Mutations in a designed minibinder against GreA

The target is transcription elongation factor GreA from Micrococcales.

Target sequence: MADATQETTYLTRAAYERLNAELEQLKGEGRREIAHRIEDARSEGDLKENGGYHAAKEEQGKMEGRIAQLTTLLQNAEVGEEPPADDGVVEPGMIVTIEMFGETETFLFGNREIADGDDMEVYSERSPLGKAIDGRNQGETIGYEAPNGKKIDVKIIEVRPYEG

Starting binder sequence: GPVRYPPEEALRLMLDLALYMEAHIMYLYQKLDGGETLMTPEQVRARAAELVREYGRRIEEVRRRRIQ

The predicted pose of the binder on its target:
Amino acid sequence: MADATQETTYLTRAAYERLNAELEQLKGEGRREIAHRIEDARSEGDLKENGGYHAAKEEQGKMEGRIAQLTTLLQNAEVGEEPPADDGVVEPGMIVTIEMFGETETFLFGNREIADGDDMEVYSERSPLGKAIDGRNQGETIGYEAPNGKKIDVKIIEVRPYEG
Amino acid sequence: GPVRYPPEEALRLMLDLALYMEAHIMYLYQKLDGGETLMTPEQVRARAAELVREYGRRIEEVRRRRIQ
């Protein structure tokens, strides 16, 4: 059973500010624009068989879903002012390279929104693997317990700050 | 008497390999969405079963067409 108290998500200040601006735009102009599109589609007297109306309602649903996602993310955000210190410790905001399952993987450790559209692998600090490596040191080998109970060796090969 | 290889050791090794492979699949599956969505082992197995059924249908479709 997962801990039902607060779970926070690390965001850089830049990511937080960008996401907050997106949220405000969606709640203001975004809502007004989609409402106008829906009203325009309905003005033709079509009850439920208007393709334009249904497309606009679908977009509204996606937008409201994004608003809900951003609201929750920002309410639970832990905001940093800069990249984490370059101290070889795994923490959100680091680029982490691990060896697991006989393979080497490199990813940004943290929330995808930190990457700001960079084409790179991201892996959440809230995942089972993420929780197991959080706080570990470069060079450390740990026994990660997969959700099925199997212990998997994970070696922390390299840890460095993500700087955008 | 003669030395016998215990069948429970063989079973244990096979189970351990299966769990290792399952853990690997669970990691790869969670990696698809960057580990943002947590899935229980039961959910992962259900999803894998769906994919196996889908692949089976697609393989049979391809096989049928290639016969022609």
């Amino acid at each position: 059973m997962a801990d039902a108290t607060q779970e926070t998500t690390y965001l850089t200040r830049a990511a937080y500010e960008r996401l907050n601006a997106e949220l405000e735009q969606l709640k203001g102009e975004g809502r007004r624009e989609i409402a106008h599109r829906i009203e325009d589609a309905r003005s033709e007297g079509d009850l439920k068989e208007n393709g334009g109306y249904h497309a606009a309602k679908e977009e509204q649903g996606k937008m409201e879903g994004r608003i809900a996602q951003l609201t929750t993310l920002l309410q639970n955000a832990e905001v940093g002012e800069e990249p984490p210190a370059d101290d070889g410790v795994v923490e959100p905001g680091m680029i982490v390279t691990i060896e697991m399952f006989g393979e080497t993987e490199t990813f940004l450790f943290g929330n995808r929104e930190i990457a700001d559209g960079d084409d790179m692998e991201v892996y959440s600090e809230r995942s089972p693997l993420g929780k197991a490596i959080d706080g570990r040191n470069q060079g450390e080998t740990i026994g990660y317990e997969a959700p099925n109970g199997k212990k998997i060796d994970v070696k922390i090969i390299e840890v460095r700050p993500y700087e955008g | 008497g003669p030395v016998r290889y215990p069948p429970e050791e063989a079973l244990r090794l096979m189970l351990d390999l299966a769990l290792y492979m399952e853990a690997h699949i669970m990691y790869l599956y969670q990696k698809l969405d960057g580990g943002e969505t947590l899935m229980t082992p039961e959910q992962v197995r259900a999803r894998a079963a769906e994919l196996v059924r889908e692949y089976g249908r697609r393989i049979e479709e391809v096989r049928r067409r290639r016969i022609q």

All structures and binding outcomes described here come from prediction, and none has been measured.

The first variant changes binder glycine 34 to lysine and leucine 38 to valine, and is predicted to enhance affinity. Gly34, at the end of the first helix, gives up a backbone hydrogen bond to target Ser124, and the lysine finds no lasting partner. In the following loop, residue 38 leaves target Pro128 to lie against Asp119, Met120 and Glu121, forming a backbone hydrogen bond with the last. Binder Glu36 and Thr37 gain hydrogen bonds to target Ser124 and Glu121, respectively. The benefit probably comes from this resettling of the loop, and both mutations are kept.

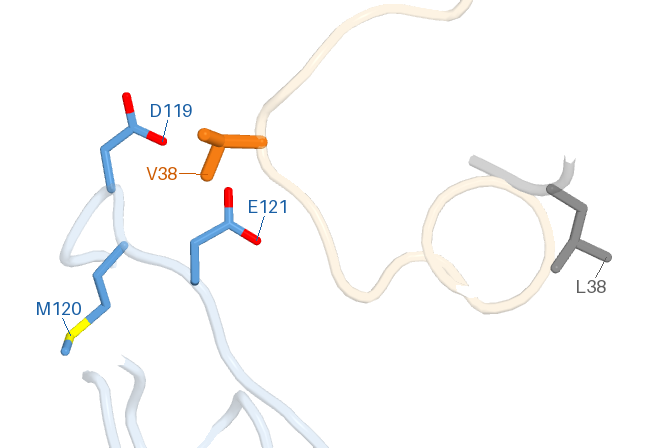
Binder leucine 38 to valine beside target Asp119, Met120 and Glu121, with the old binder superposed on the new pose (old side chain gray, new orange, target residues blue). Throughout, dashed lines are the polar contacts of just the one model drawn; the description keeps to bonds found in a majority of the models.

Mutating glutamate 22 to asparagine and glutamine 30 to phenylalanine probably gives looser binding than the best design so far. Both lie in the binder's first helix. The shorter Asn22 still hydrogen-bonds to target Asn148 but no longer packs against it, and neither does binder Met26. Phe30 still rests on target Pro128, but its ring cannot replace the glutamine's hydrogen bond to target Tyr144. Either loss could be responsible.

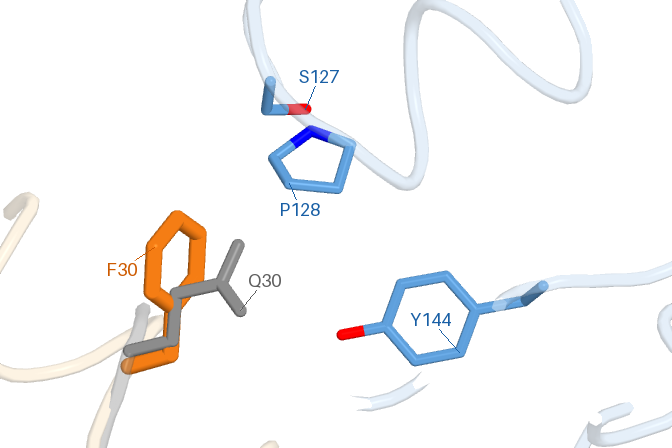
Binder glutamine 30 to phenylalanine, with target Ser127, Pro128 and Tyr144.

Should aspartate 16 be changed to glutamine and tyrosine 27 to glutamate, predicted recognition deteriorates sharply, and no reliable complex emerges. Along the first helix, Asp16 forms a salt bridge with target Lys150, while Tyr27 lies against target Met100, Phe101, Tyr123 and Leu129 and hydrogen-bonds to Glu105. A glutamate would put a negative charge in this largely hydrophobic site and beside another acid, a plausible cause of the loss.

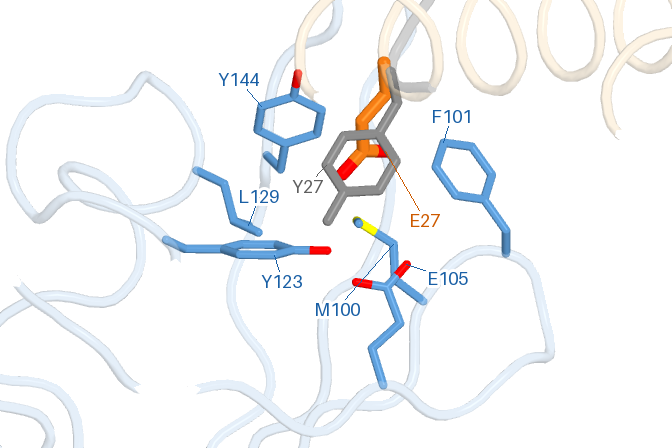
Binder tyrosine 27 to glutamate, superposed on the earlier pose, with target Met100, Phe101, Glu105, Tyr123, Leu129 and Tyr144.

The expected outcome of glutamine 30 to glutamate with lysine 34 to tryptophan is a gain in binding. Glu30 preserves the contacts with target Pro128 and Tyr144 and adds a hydrogen bond to the backbone of Leu129, a good partner for a carboxylate. Where the lysine had no stable contact, Trp34 spreads its broad ring over target Arg126, Ser127 and Pro128. Both may contribute, and both are carried forward.

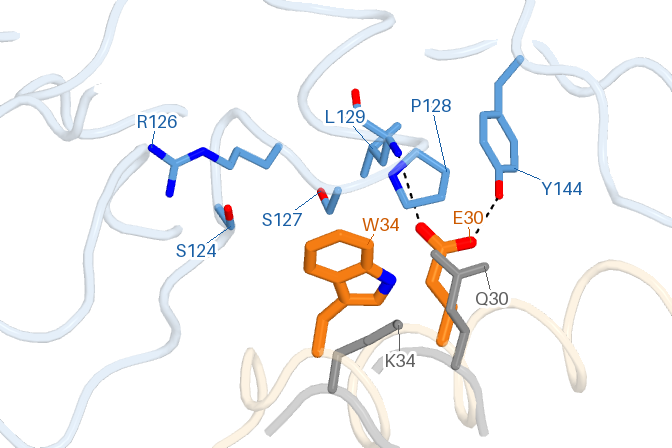
Binder glutamine 30 to glutamate and lysine 34 to tryptophan, with target Ser124, Arg126, Ser127, Pro128, Leu129 and Tyr144.

Once leucine 19 becomes tryptophan and glutamate 22 becomes glutamine, the binder is predicted to bind much as before. Residue 19, in the first helix, keeps its backbone hydrogen bond to target Asn148, and the new ring packs against Asn148 and Lys150. Gln22 makes the same contacts with Asn148 as the glutamate, suggesting that charge is unnecessary there. The added packing brings no clear benefit, and the best design so far stands.

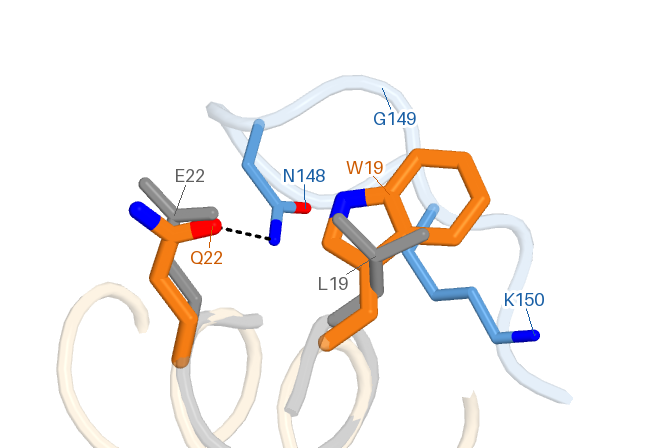
Binder leucine 19 to tryptophan and glutamate 22 to glutamine, with target Asn148, Gly149 and Lys150.

Versus the best design so far, alanine 23 to isoleucine with glutamate 36 to phenylalanine is modelled to bind far worse, without a dependable pose. Ala23 holds the first helix close to target Phe101, Lys150 and Ile152, where a branched side chain may not fit. In the loop, Glu36 hydrogen-bonds to target Ser127 and the Ser124 backbone, which a phenyl ring cannot do.

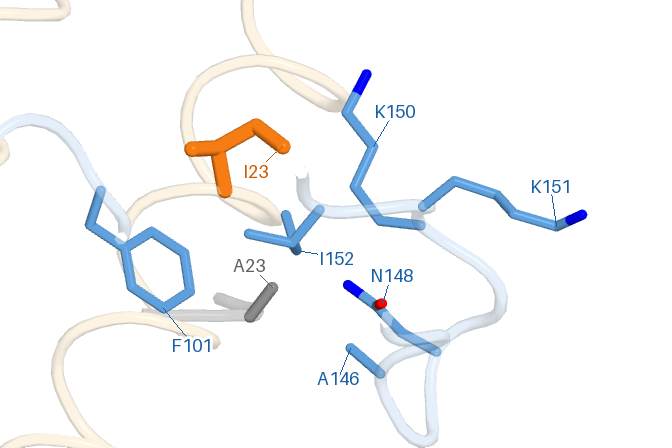
Binder alanine 23 to isoleucine, superposed on the earlier pose, near target Phe101, Asn148, Lys150 and Ile152.

Combining leucine 19 to tryptophan, glutamate 22 to glutamine, aspartate 33 to alanine and valine 38 to leucine is predicted to enhance affinity. The first two were neutral as a pair, which points to the other two or to the combination. Residue 33 has no persistent target contact in either form, though alanine favors a helix and removes a charge near an acidic target. Leu38 lies against target Met120 and Glu121 but lacks the backbone hydrogen bond seen with valine. The contacts do not readily explain the gain. This variant becomes the best design so far.

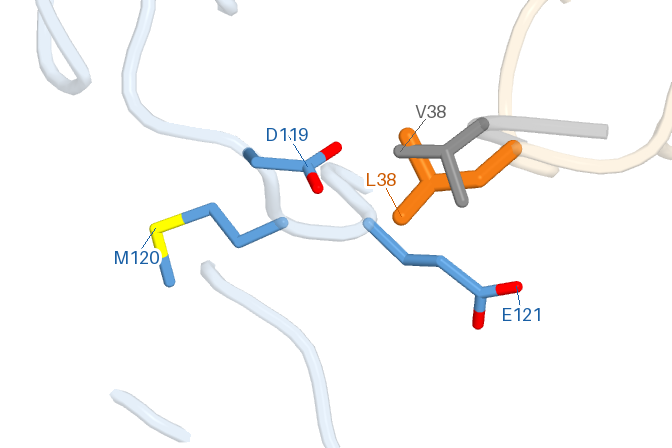
Binder valine 38 to leucine, with target Asp119, Met120 and Glu121.

With alanine 23 to arginine and leucine 38 to glutamine, binding is probably far looser, and the binder cannot be placed with confidence. Arginine would bring bulk and positive charge into the close contact with target Phe101 and Lys150. Glutamine would offer target Met120 a polar amide in place of a hydrophobic partner.

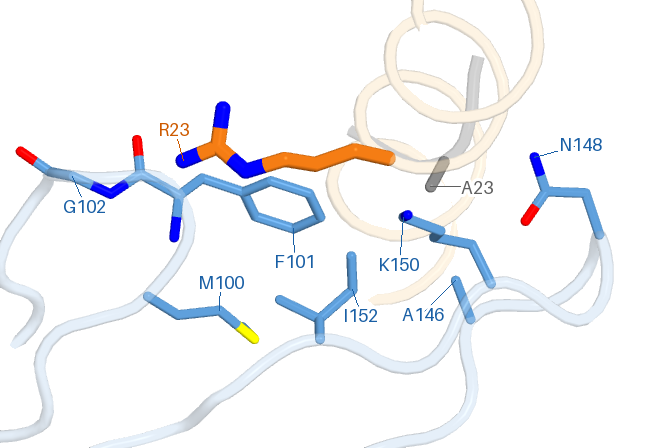
Binder alanine 23 to arginine, superposed on the earlier pose, near target Phe101, Asn148, Lys150 and Ile152.

If glutamate 36 is changed to tyrosine and threonine 37 to arginine, predicted recognition falls steeply, leaving no credible pose. In the binder's loop, Thr37 only grazes target Glu121, whereas Glu36 packs against Tyr123 and bonds to Ser124 and Ser127. Losing the carboxylate seems the likelier cause, although two bulky residues could also distort the loop.

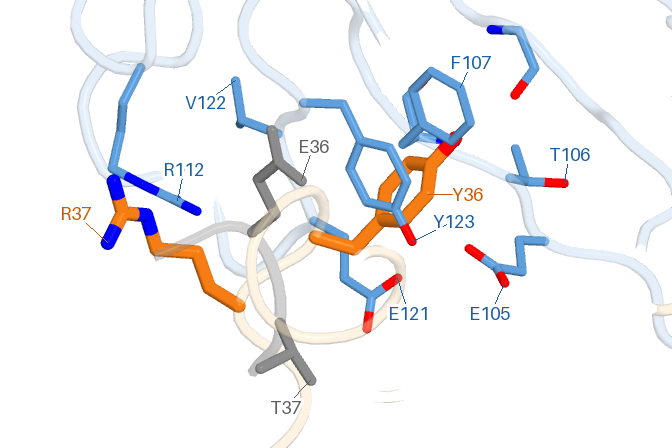
Binder glutamate 36 to tyrosine and threonine 37 to arginine, superposed on the earlier pose, near target Arg112, Glu121, Val122 and Tyr123.

Together, glutamate 30 to proline, threonine 37 to isoleucine, arginine 47 to alanine and tyrosine 55 to tryptophan give a large computed loss of binding. No trustworthy complex is obtained. Proline would remove the hydrogen bond to target Tyr144 and probably disrupt the first helix. In the second helix, Ala47 cannot replace the salt bridge to target Glu103. Binder Thr37 and Tyr55 make only marginal contacts, with target Glu121 and Phe101, so their part is unclear.

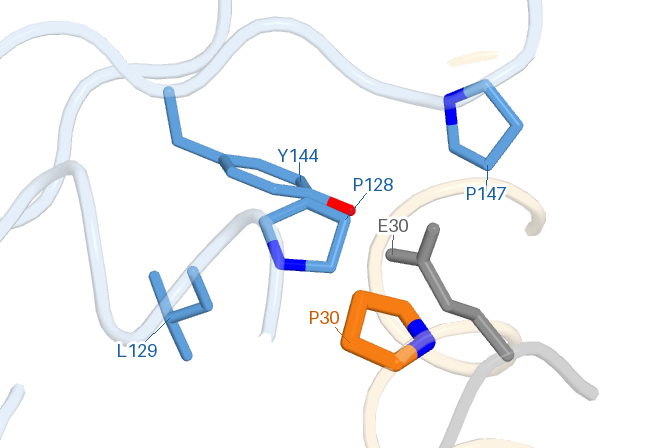
Binder glutamate 30 to proline, superposed on the earlier pose, with target Pro128, Leu129, Tyr144 and Pro147.

Once aspartate 16 becomes glutamate and arginine 47 becomes proline, the binder is expected to bind much more loosely, with no well-defined pose. Glu16 retains the charge that pairs with target Lys150, though at a longer reach. Pro47 is the stronger suspect, since it removes the salt bridge to target Glu103 and is likely to break the second helix.

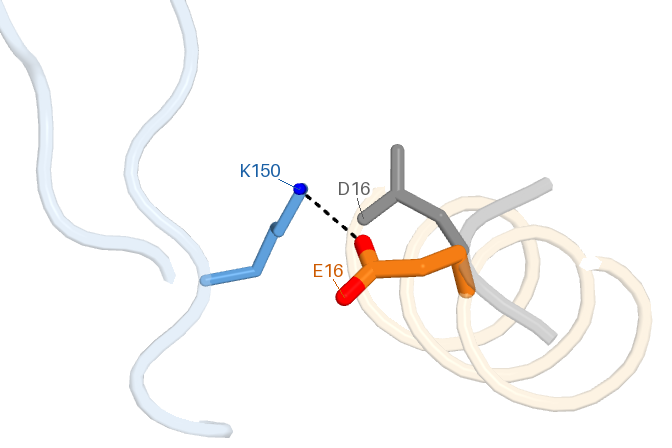
Binder aspartate 16 to glutamate, with target Lys150.

Relative to the best design so far, aspartate 16 to tyrosine with tryptophan 34 to threonine is predicted to bind far worse. The binder's position becomes uncertain. Tyrosine cannot form the salt bridge with target Lys150, and threonine is too small to cover target Ser124, Arg126, Ser127 and Pro128 as the tryptophan does. Both ends of the helix's binding face may therefore weaken at once.

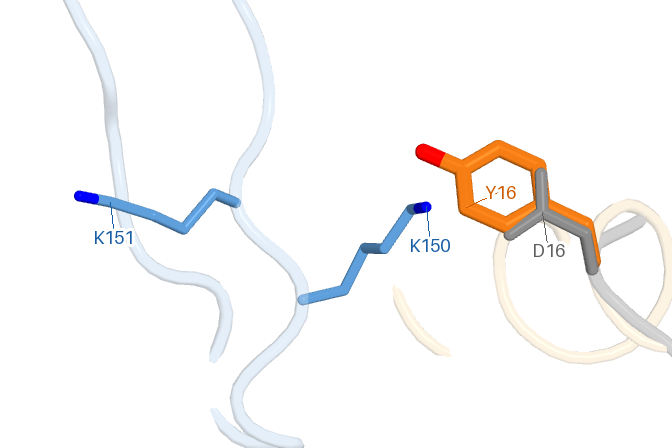
Binder aspartate 16 to tyrosine, superposed on the earlier pose, with target Lys150 and Lys151.

The substitution of tryptophan 19 to glutamate and methionine 26 to serine is about neutral for predicted affinity. Glu19 keeps the packing against target Lys150 and the hydrogen bond to Asn148, which uses the backbone and so needs no particular side chain. Ser26, farther along the helix, still touches target Pro147 but not Asn148. Binder Tyr20 gains contact with target Lys150 while Asp16 loses its salt bridge, so that bridge appears dispensable here. The mutations are not kept.

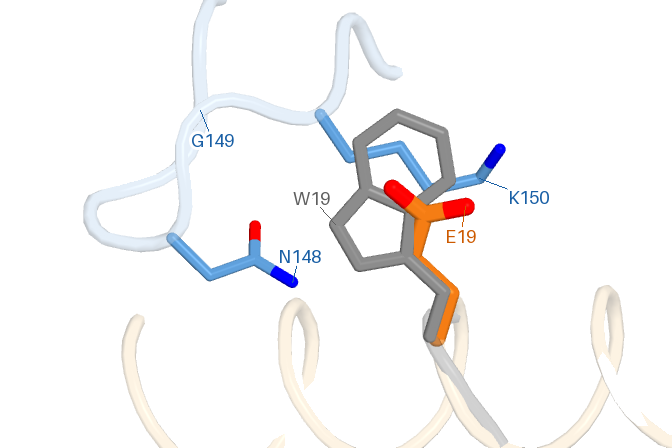
Binder tryptophan 19 to glutamate, with target Asn148, Gly149 and Lys150.

A variant with glutamine 22 to arginine, alanine 23 to threonine, glutamate 30 to aspartate and leucine 38 to phenylalanine probably binds far more loosely. It yields no convincing complex. Arg22 may upset the hydrogen bond to target Asn148, Thr23 may crowd Phe101, Asp30 may fall short of Tyr144, and Phe38 may fit poorly against Met120. Their effects cannot be separated.

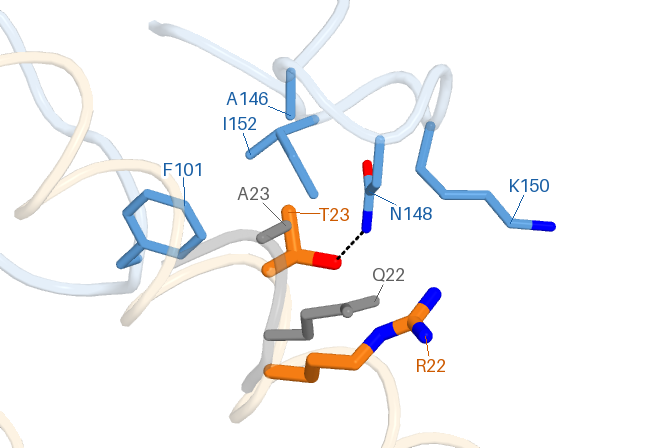
Binder alanine 23 to threonine and glutamine 22 to arginine, with target Phe101, Ala146, Asn148, Lys150 and Ile152.

Should histidine 24 be changed to isoleucine and leucine 38 to phenylalanine, modelled recognition deteriorates greatly, and the pose is unresolved. His24, in the first helix, rests against target Phe101, and a branched isoleucine may be a poor substitute for its flat ring. Phe38 would put a larger, stiffer group against target Met120 and Glu121. Either could be at fault.

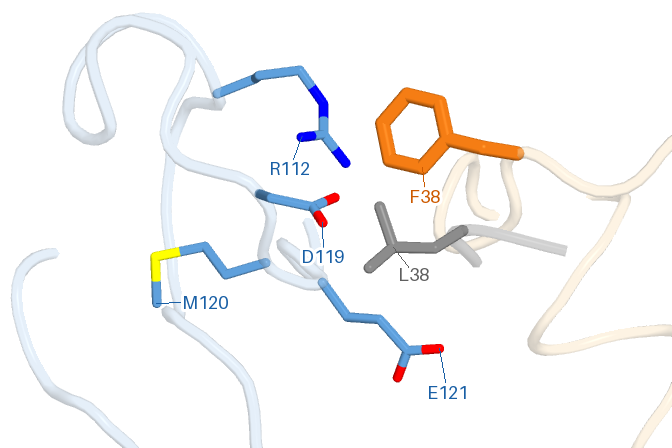
Binder leucine 38 to phenylalanine, superposed on the earlier pose, with target Arg112, Asp119, Met120 and Glu121.

The predicted outcome of leucine 38 to tyrosine with arginine 47 to methionine is a loss of binding. Tyr38 keeps the packing on target Met120 and Glu121 and adds hydrogen bonds to Glu121 and the Asp119 backbone, so a ring can be accommodated here. The uncharged Met47 loses the salt bridge to target Glu103 and finds no other steady contact, which may outweigh those additions.

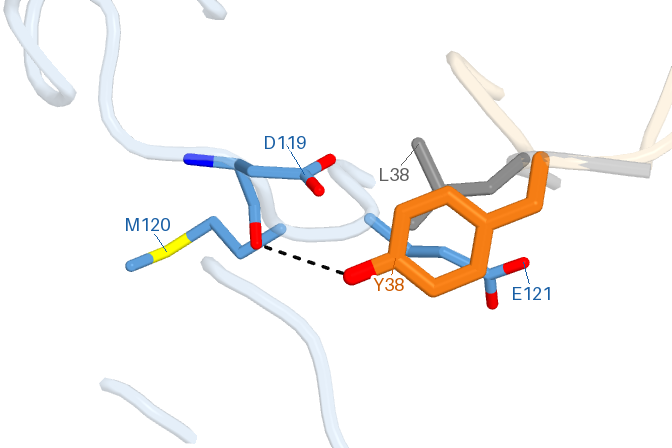
Binder leucine 38 to tyrosine, with target Asp119, Met120 and Glu121.

Once aspartate 16 to leucine, tyrosine 20 to phenylalanine, lysine 31 to glutamine and glutamate 36 to histidine are introduced, computed binding is much looser. The binder docks differently. Leu16 leaves target Lys150 for Met100, Phe101 and Ile152, and Phe20 moves from Phe101 and Ile152 to Met100 and Leu129. Gln31, late in the first helix, lacks the lysine's salt bridge to target Glu105 and hydrogen bond to Tyr123. His36 ends up at target Glu7, Thr8, Thr9 and Asn111. The lost polar pairings may be what kept the helix in register.

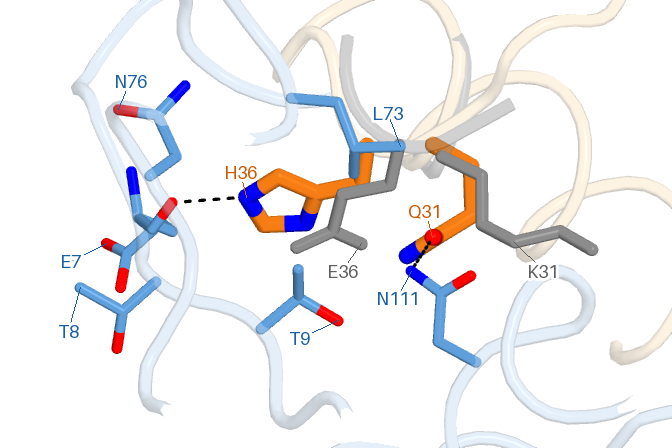
Binder glutamate 36 to histidine and lysine 31 to glutamine, with the old binder superposed on the new pose, near target Glu7, Thr8, Thr9 and Asn111.

Versus the best design so far, alanine 23 to arginine with glutamate 36 to phenylalanine is predicted to bind far worse, again without a reliable pose. As before, likely causes are crowding at target Phe101 and Lys150 and the loss of hydrogen bonds to Ser124 and Ser127. Neither mutation is tested alone.

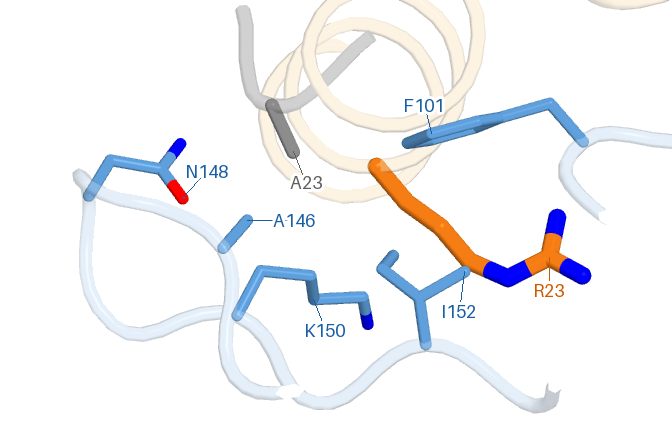
Binder alanine 23 to arginine, superposed on the earlier pose, with target Phe101, Ala146, Asn148, Lys150 and Ile152.

The best design overall is the seventh variant, which has a confidently modelled interface and is predicted to bind far better than the starting binder. It differs from the start by Trp19, Gln22, Glu30, Ala33 and Trp34, with residue 38 back at leucine.

Final binder sequence: GPVRYPPEEALRLMLDLAWYMQAHIMYLYEKLAWGETLMTPEQVRARAAELVREYGRRIEEVRRRRIQ

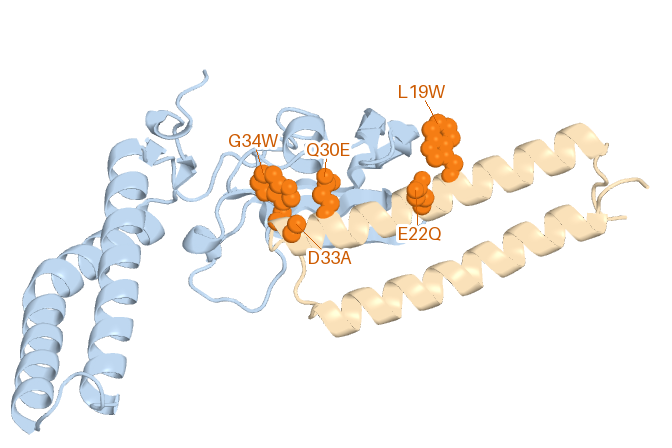
The final complex, with the target in pale blue, the binder in pale orange and side chains that differ from the start as orange spheres.

For this target, the predictions favor a helix that surrounds target Phe101 with rings at binder positions 20, 24 and 27 and a small alanine at 23. Farther along, they favor glutamate at 30 for target Tyr144 and tryptophan at 34 to cover target Arg126 to Pro128. The binder's loop is best served by Glu36, bonding to target Ser124 and Ser127, and an aliphatic residue at 38 against target Met120. Binder Lys31 and Arg47 supply positive partners for target Glu105 and Glu103. Asp16 pairs with target Lys150 and is prudent to keep, although one variant does without that bridge. Positions 19 and 26 appear tolerant, and either glutamate or glutamine at 22 suits target Asn148.

The predictions disfavor larger residues at binder position 23, an acid at 27, rings at 36, loss of the charge at 47 and proline within either helix. Because every variant carries several mutations, these preferences remain inferences, best supported at positions 23, 36 and 47, where different combinations give consistent results.